# Side-chain changes in a nanobody designed against Aliarcobacter toxin RelE

The target is toxin RelE from Aliarcobacter.

Target sequence: MIVKATSQFFKKRDSLISKGIISLEEYEETRDRFKANPKDPKIRPHKIDCKKSQTIISISIVNKQERILVNMKDCDDTIAIFSWIGKHREYEKIIKDSRNCKSIFIDCEEAQKALEV

Starting nanobody, numbered sequentially: QVQLVESGGGLVQAGGSLRLSCAASGSTISDAYIGWYRQAPGKQRELVAAIIDDSTIIYADSVKGRFTLSRDNAKNTVYLQMNSLKPEDTAVYYCNVIRRSSYWGQGTQVTVSS

A model of the two together, with the target as the first chain:
């Protein structure tokens, strides 16, 4: 399974790192655990009931409450795309409002432009 | 195989300038995420500056206005211009390039004496 990340993800991730909210090492462990086993209990994965059109999985930064949203796409291959990262309060707003979930939907053209991580 | 070669580090007096380079081979950097990180002894790596995409560059608050990150696609090289250096900038500086995988340089030492 290919794992990618969007430009928006990197912008939000680096903002959190620059503020000391998460560390690069915490992110890298989270990414590596997901790549090894998307169901690793340390990253607390669960499927989001966002709408019927895309499969989105939430994972937690290890030992933190911050969440990564992962779009699961089939674009010739199965691709997992880190599309969003943020604090728990922002995450709750996204999962409560179906319009906010649409802001993280990704098509295959966007998936192809995302960077493999 | 992608390789990153960092250069430009050294010893400099406070108030001085250095220009760090990160030359990439084996992959183009034109569509890549590019970050500079630094690590002082006993500390975690901290973000210094990153090119997120063609229009977005992020700087850590501690370096804003003093450091400038740039990319020369023709030379496949990233530069970190460091002006008004302070002893607190002393660290090993690493470039990170993400394209198809995440690559790190070996680091270049920057030492700022008072």
């Amino acid at each position: 399974m290919i794992v990618k990340a969007t430009s928006q993800f990197f912008k939000k991730r680096d903002s959190l790192i620059s503020k000391g909210i998460i560390s690069l090492e915490e992110y890298e462990e989270t990414r590596d655990r997901f790549k090894a086993n998307p169901k690793d209990p340390k990253i607390r994965p669960h499927k989001i009931d966002c709408k019927k059109s895309q499969t989105i999985i939430s994972i937690s930064i290890v030992n933190k409450q911050e969440r990564i949203l992962v779009n699961m796409k089939d674009c010739d291959d199965t691709i997992a795309i880190f599309s969003w990262i943020g604090k728990h309060r922002e995450y709750e707003k996204i999962i409560k409002d179906s319009r906010n979930c649409k802001s993280i939907f990704i098509d295959c053209e966007e998936a192809q432009k995302a960077l493999e991580v | 195989q992608v390789q990153l070669v960092e250069s430009g580090g050294g010893l400099v007096q406070a108030g001085g300038s250095l220009r760090l380079s990160c030359a990439a081979s084996g992959s183009t950097i034109s569509d890549a995420y590019i970050g500079w990180y630094r690590q002082a002894p006993g500390k975690q790596r901290e973000l210094v500056a990153a090119i997120i995409d063609d229009s977005t560059i992020i700087y850590a608050d501690s370096v804003k206005g003093r450091f400038t990150l740039s990319r020369d696609n023709a030379k496949n090289t990233v530069y970190l211009q460091m002006n008004s250096l302070k002893p607190e900038d002393t660290a090993v500086y690493y470039c990170n390039v993400i394209r198809r995988s995440s690559y790190w340089g070996q680091g270049t030492q920057v030492t700022v004496s008072s």

All structures and outcomes here are computed, and none is measured in a laboratory.

## 1. Thr56Leu

The Thr56Leu form of the binder is predicted to grip the target far less tightly than the starting design, which is retained. In CDR2, Thr56 rests against target Lys11. Leucine is larger and has no hydroxyl, which may suit this charged neighbour poorly, but the mutant yields no reliable model to confirm that.

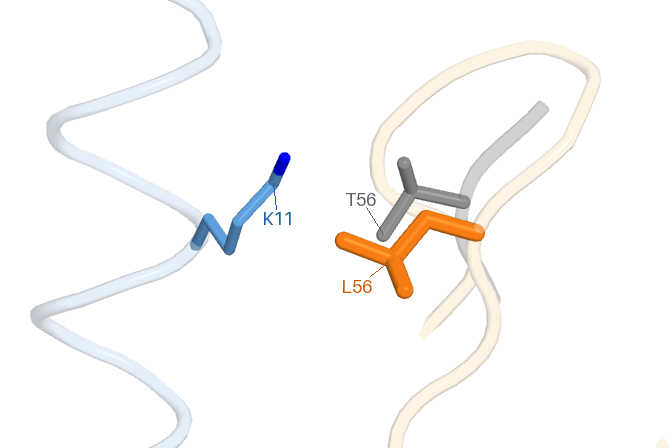
Thr56Leu beside target Lys11, with the old side chain in gray, the new in orange and target residues in blue. Throughout, dashed lines are the polar contacts of just the one model drawn; the text follows the consensus of the predictions, so the two can differ.

## 2. Arg100Lys

Carrying Arg100Lys, the modelled complex appears about as stable as the starting one, and the change is not kept. Either side chain at this CDR3 position is positive and only grazes target Glu116. A salt bridge appears between binder Asp53 and target Lys11, without evident benefit.

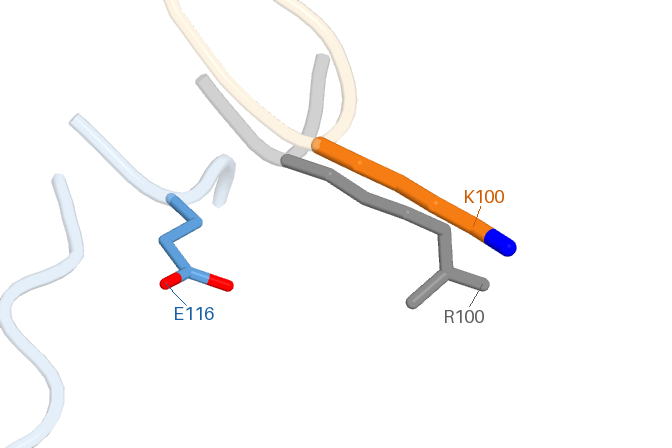
Arg100Lys beside target Glu116.

## 3. Ser102His

The Ser102His mutant gains predicted affinity and becomes the best design so far. Ser102 in CDR3 has no lasting contact, whereas histidine hydrogen-bonds to the backbone of target Val117. Binder Ile98 and Arg99 also engage target Glu116, the latter backbone to backbone. The longer side chain probably helps fasten CDR3 to the target's C-terminal tail.

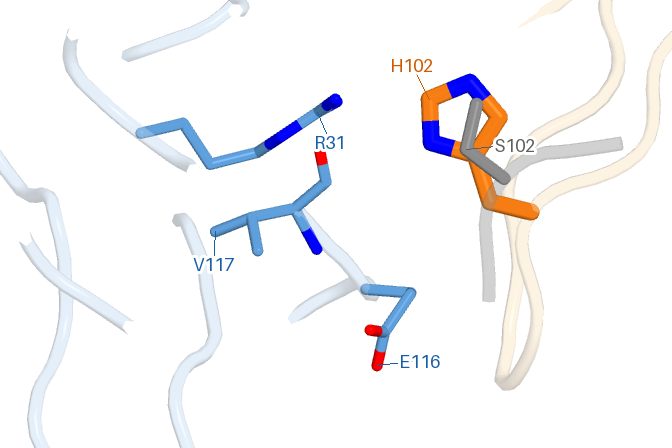
Ser102His with target Arg31, Glu116 and Val117.

## 4. Asp53Asn, Ser55Gly and His102Ser

After Asp53Asn and Ser55Gly in CDR2, with the reversion His102Ser, the predicted affinity is higher, and this mutant becomes the best design so far. Unlike the aspartate, Asn53 settles against target Ser7 and Leu115. Binder Asp54 now meets target Ser7 and forms a salt bridge with target Lys11, while position 55 stays out of contact. A better-seated CDR2 seems to outweigh losses that include the histidine's hydrogen bond, though no single change can be credited.

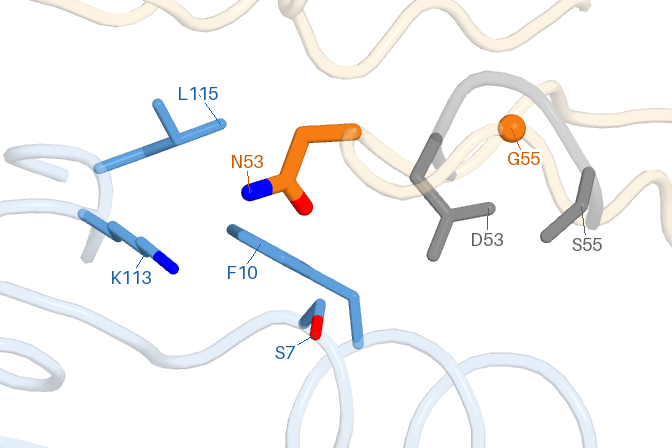
Asp53Asn and Ser55Gly with target Ser7, Phe10, Lys113 and Leu115, the old binder overlaid on the new pose.

## 5. Tyr33Ser and Asn53Asp

For Tyr33Ser with Asn53Asp, the predicted binding outlook is strongly negative, and neither is kept. Tyr33 in CDR1 lies against target Phe10 and Asp14 and hydrogen-bonds to target Arg13 and Asp14. Serine probably cannot span this site, while aspartate returns a charge to position 53. With no dependable structure, their effects cannot be separated.

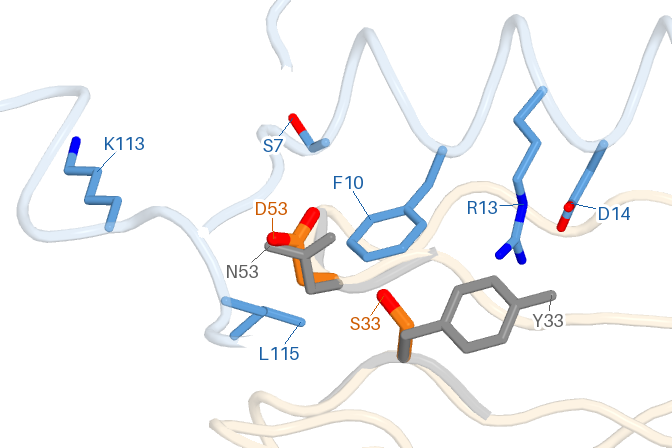
Tyr33Ser and Asn53Asp on the earlier design's pose, near target Ser7, Phe10, Arg13, Asp14 and Leu115.

## 6. Asp31Trp, Asp54Tyr and Ser101Thr

With Asp31Trp, Asp54Tyr and Ser101Thr, the binder is expected to hold the target much more loosely, so the mutant is dropped. Asp31 in CDR1 and Ser101 in CDR3 only brush target Leu115 and Glu116, respectively. Tyrosine cannot reproduce the salt bridge from Asp54 to target Lys11, a plausible cause, although the mutant's placement is uncertain.

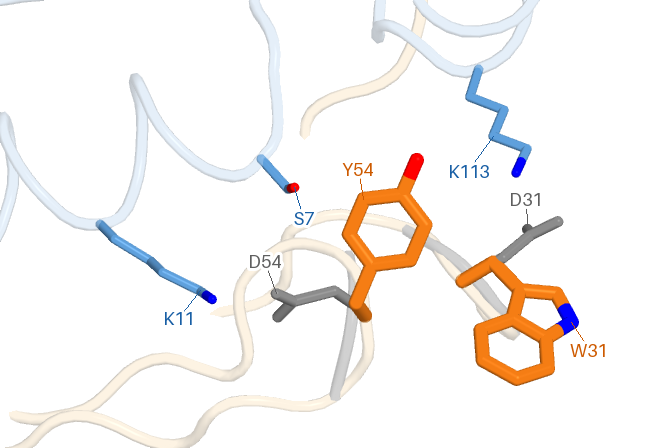
Asp54Tyr and Asp31Trp on the earlier design's pose, near target Ser7, Lys11 and Lys113.

## 7. Asn53Asp

Carrying Asn53Asp alone, the modelled complex appears far less stable than the best design so far, and asparagine stays. Aspartate still touches target Ser7 and Leu115 and even adds a hydrogen bond to Ser7, so the contacts do not explain the decline. Placing a charge beside the nonpolar Leu115 and the binder's own Asp54 may be costly.

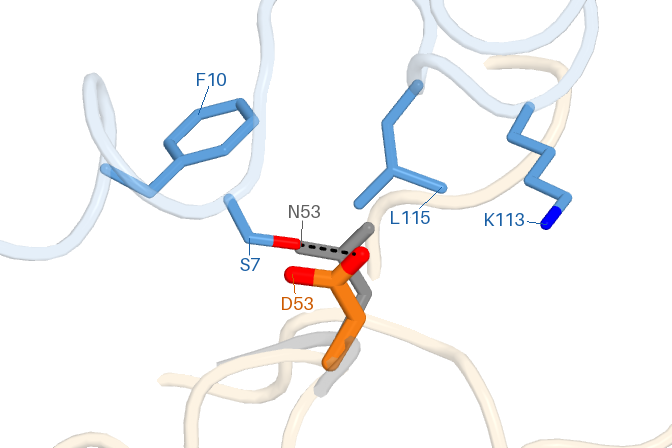
Asn53Asp with target Ser7, Phe10, Lys113 and Leu115.

## 8. Ala32Ser and Tyr33Trp

The mutant bearing Ala32Ser and Tyr33Trp in CDR1 loses much predicted affinity and is set aside. Ala32 is only marginally in touch with target Leu115. Tryptophan remains aromatic but lacks the tyrosine's hydroxyl, and may be unable to bond to target Arg13 and Asp14. No trustworthy pose is available to test this.

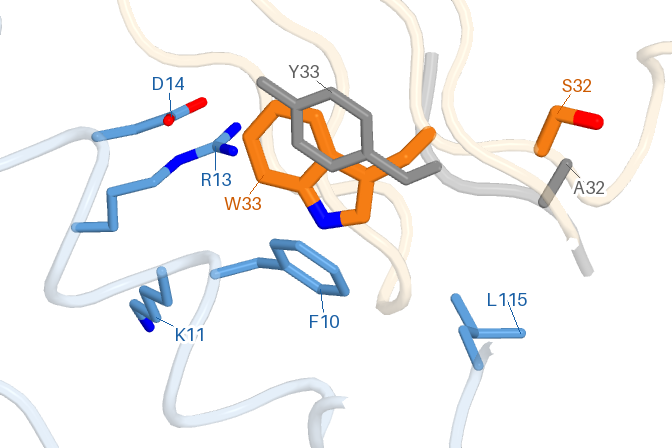
Tyr33Trp and Ala32Ser with target Phe10, Arg13, Asp14 and Leu115.

## 9. Arg99Ile and Ser101Gly

After Arg99Ile and Ser101Gly, the computed affinity is higher, and both join the best design so far. The old CDR3 residues merely skim the target's tail, whereas Ile99 and Gly101 each hydrogen-bond to target Glu116, backbone to backbone. Isoleucine favors an extended chain and glycine allows tight turns, so together they may shape the loop for this pairing.

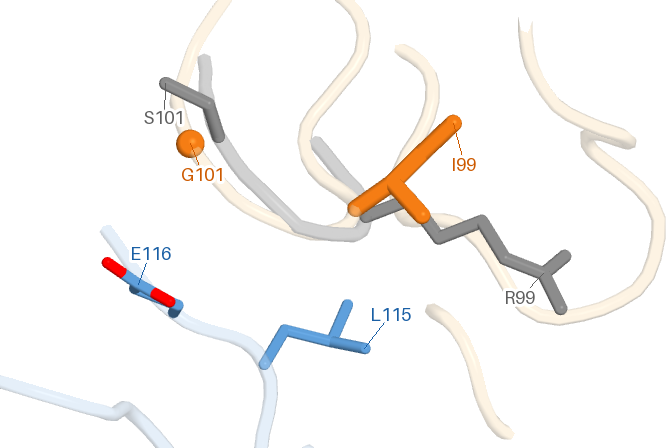
Arg99Ile and Ser101Gly with target Leu115 and Glu116.

## 10. Ile52Pro, Asp54Glu and Ser102Phe

The computed outlook for Ile52Pro, Asp54Glu and Ser102Phe is much worse binding, and none is adopted. Ile52 in CDR2 nestles against target Ser7, Phe10 and Lys11, and proline could distort its backbone. Glutamate lengthens the acid facing target Lys11, while phenylalanine adds bulk near target Arg31 and Glu116. The complex is too uncertain to show which matters.

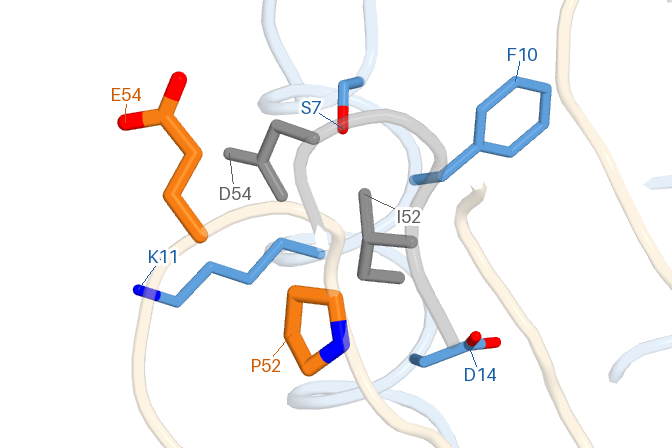
Ile52Pro and Asp54Glu with target Ser7, Phe10, Lys11 and Asp14.

## 11. Asp54Gln and Ile99His

The form with Asp54Gln and Ile99His is predicted to grip far more weakly and is discarded. Neutral Gln54 gives up the salt bridge to target Lys11, and His99 loses the backbone bond to target Glu116. Binder Asn53 also leaves target Ser7 and Leu115, and binder Tyr37 no longer bonds to target Arg13, suggesting a general loosening.

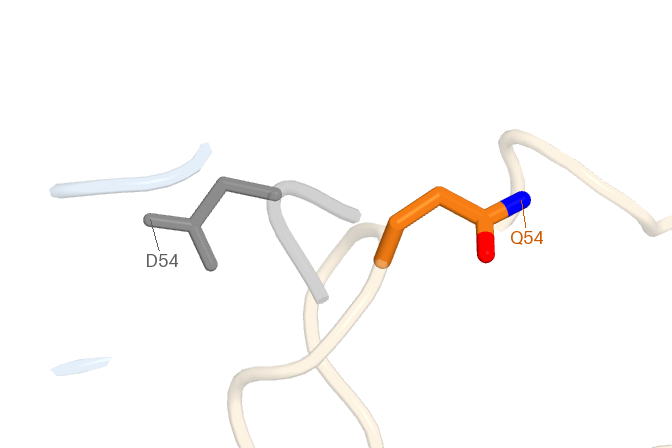
Asp54Gln, the old binder overlaid on the new pose, with no target residue near enough to draw.

## 12. Ala32Leu, Ile98Glu and Ile99Ser

With Ala32Leu, Ile98Glu and Ile99Ser, the modelled complex appears less stable, and the best design so far stands. Position 32 remains peripheral. In CDR3, Ile98 contacts target Phe10, Leu115 and Val117, but glutamate retains only Phe10, as might be expected of a charge in a hydrophobic patch. Ser99 also loses the backbone bond to target Glu116.

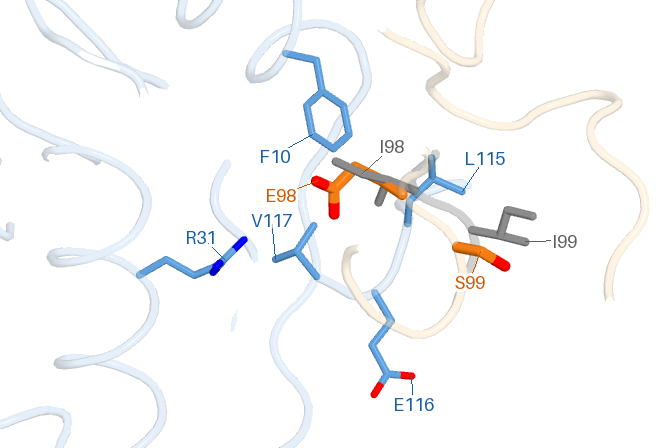
Ile98Glu and Ile99Ser with target Phe10, Leu115, Glu116 and Val117.

## 13. Ile52Ala, Ile99Leu and Arg100Phe

The mutant combining Ile52Ala, Ile99Leu and Arg100Phe loses predicted affinity and is not carried forward. Leu99 preserves the backbone bond to target Glu116, and Phe100 stays at the margin. The likelier cause is the short Ala52, which reaches target Lys11 but no longer Ser7 or Phe10. Binder Tyr33 also loses its bond to target Arg13 as nearby hydrogen bonds rearrange.

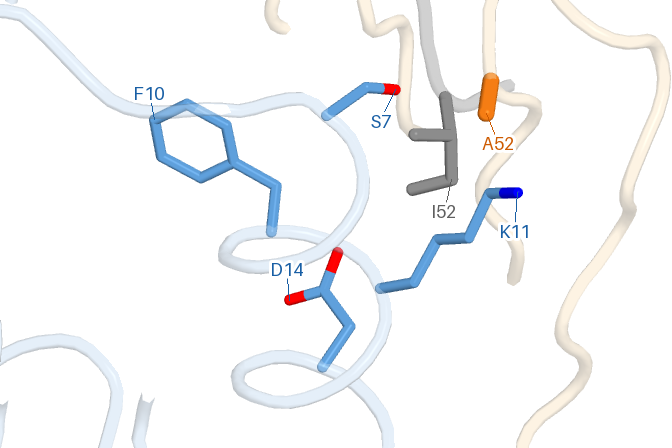
Ile52Ala with target Ser7, Phe10, Lys11 and Asp14.

## 14. Ser102Tyr

After Ser102Tyr, the predicted affinity is far lower, so serine remains. Ser102 lightly touches target Arg31 and Glu116, and the mutant has no credible pose. Histidine helped here in an earlier background, so a ring is not in itself unsuitable. Tyrosine may be too large, or the altered CDR3 may leave less room.

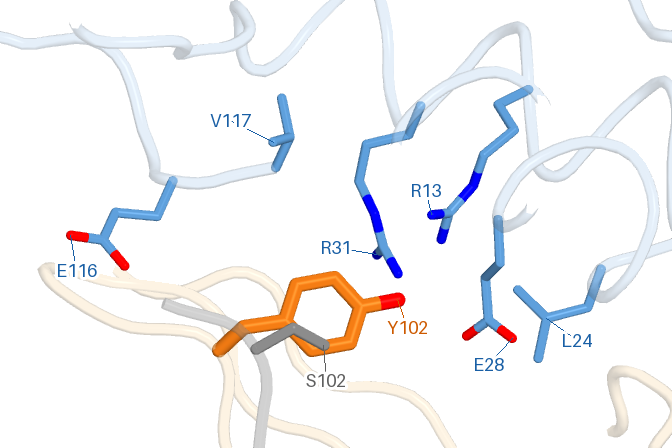
Ser102Tyr with target Glu28, Arg31, Glu116 and Val117.

## 15. Ile52Trp, Asp54Leu and Ile58Arg

For Ile52Trp, Asp54Leu and Ile58Arg, the binding forecast is strongly unfavorable, and the set is rejected. All the original CDR2 residues contact target Lys11. Tryptophan may crowd it, leucine removes its charge partner and arginine brings a like charge close. These remain inferences, since no convincing complex emerges.

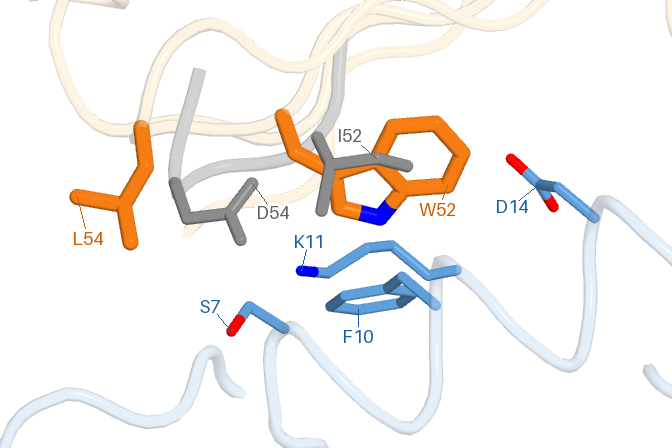
Ile52Trp and Asp54Leu on the earlier design's pose, near target Ser7, Phe10, Lys11 and Asp14.

## 16. Tyr33Asn and Ile98Phe

The binder with Tyr33Asn and Ile98Phe is expected to grip far less firmly, and both are dropped. Tyr33 and Ile98 share target Phe10. Asparagine lacks the ring and reach of tyrosine, while phenylalanine, though hydrophobic, may fit poorly beside target Leu115 and Val117. The mutant cannot be placed reliably enough to distinguish these effects.

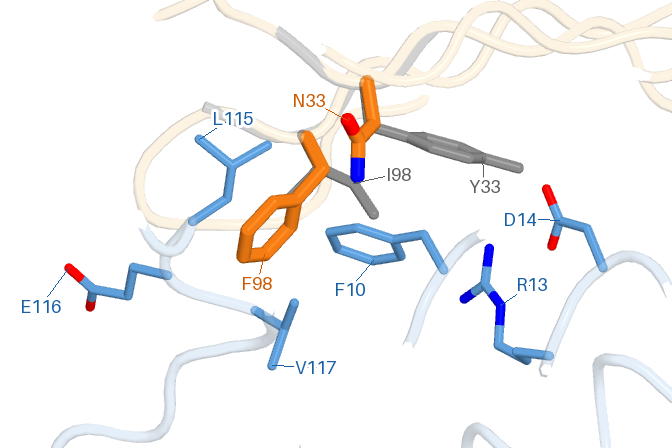
Ile98Phe and Tyr33Asn on the earlier design's pose, near target Phe10, Arg13, Asp14, Leu115 and Val117.

## 17. Asp31Trp, Ile52Phe and Asp54Asn

Carrying Asp31Trp, Ile52Phe and Asp54Asn, the predicted complex appears much less stable, and the mutant is not retained. Trp31, like the aspartate, only grazes target Leu115. Phe52 keeps target Phe10 and Lys11 but loses Ser7, and Asn54 forfeits the salt bridge to Lys11. Binder Asn53 and Ile58 also lose contacts, suggesting that CDR2 is partly unseated.

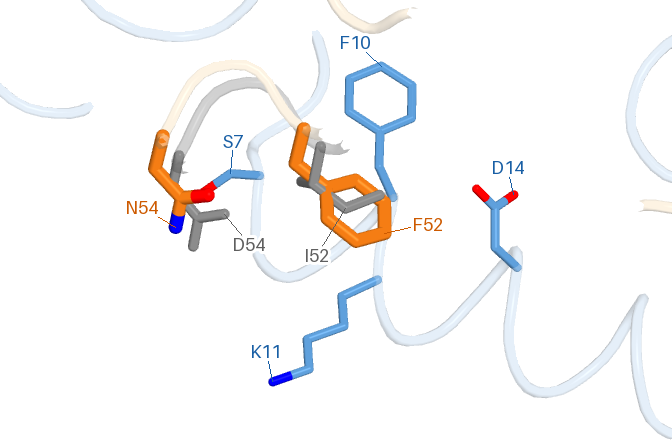
Ile52Phe and Asp54Asn with target Ser7, Phe10, Lys11 and Asp14.

## 18. Ile52Glu and Ile99Asn

The mutant with Ile52Glu and Ile99Asn loses much of its computed affinity and is set aside. Asn99 maintains the backbone bond to target Glu116, which points toward position 52. Glu52 touches only target Ser7, forming no salt bridge with target Lys11 and abandoning target Phe10. This site seems to prefer a nonpolar surface to a charge.

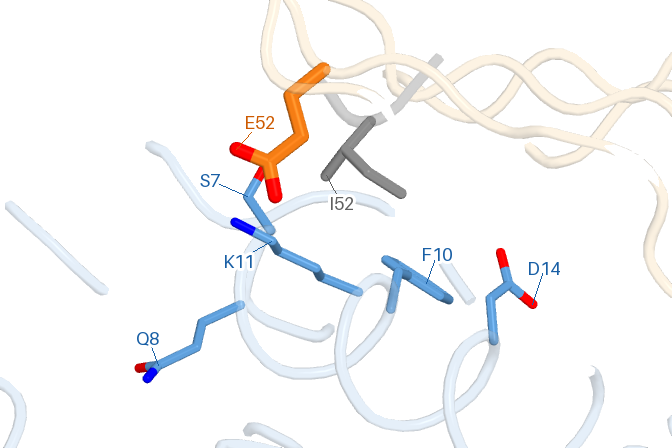
Ile52Glu with target Ser7, Phe10, Lys11 and Asp14.

## 19. Ile52Ala and Ile58Gln

After Ile52Ala and Ile58Gln, the predicted affinity is much lower, and neither is kept. Ala52 again loses target Ser7 and Phe10. Gln58 trades side-chain packing against target Lys11 for a hydrogen bond to its backbone, and binder Tyr33 loses its bond to target Arg13. The new polar contacts apparently cannot replace the isoleucines' close fit.

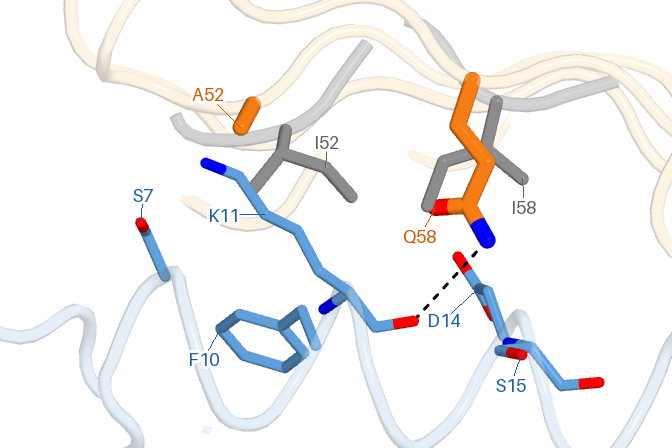
Ile52Ala and Ile58Gln with target Ser7, Phe10, Lys11 and Asp14.

## What the predictions favor

The best design overall is mutant 9, which differs from the start by Asp53Asn, Ser55Gly, Arg99Ile and Ser101Gly. It is predicted to bind far better, with a confidently modelled interface.

Final sequence: QVQLVESGGGLVQAGGSLRLSCAASGSTISDAYIGWYRQAPGKQRELVAAIINDGTIIYADSVKGRFTLSRDNAKNTVYLQMNSLKPEDTAVYYCNVIIRGSYWGQGTQVTVSS

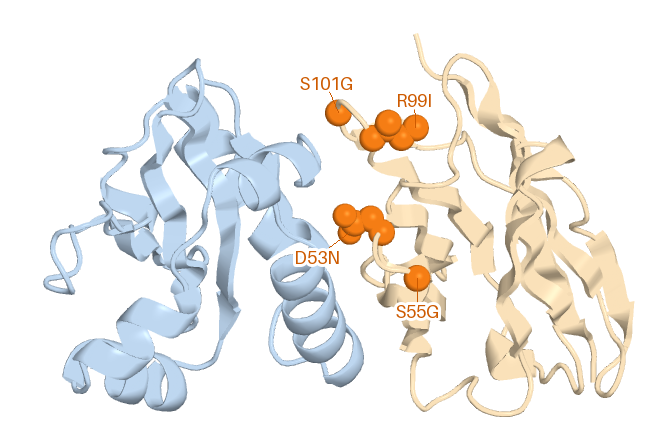
The final complex, with the target in pale blue, the binder in pale orange and side chains differing from the start as orange spheres.

Along the target helix from Ser7 to Asp14, the predictions favor binder Tyr33 for combined packing and hydrogen bonding, a branched hydrophobic Ile52 against target Phe10, and a neutral Asn53. They also favor acidic Asp54, with Thr56 and Ile58, around target Lys11. At the target's tail, they favor nonpolar Ile98 against Leu115 and Val117, and a CDR3 whose backbone pairs with Glu116, as it does with Ile99 and Gly101. Binder framework residues Tyr37, Gln44, Arg45, Leu47 and Trp104, none of them varied, complete the interface at target Arg13, Asp14, Ser18, Leu24 and Glu25.

The clearest changes to avoid, each tested alone, are aspartate at binder position 53, leucine at 56 and, in the final CDR3, tyrosine at 102. Evidence from combined changes also argues against replacing Tyr33, shrinking, enlarging or charging Ile52, neutralizing Asp54, and introducing a charge at 98.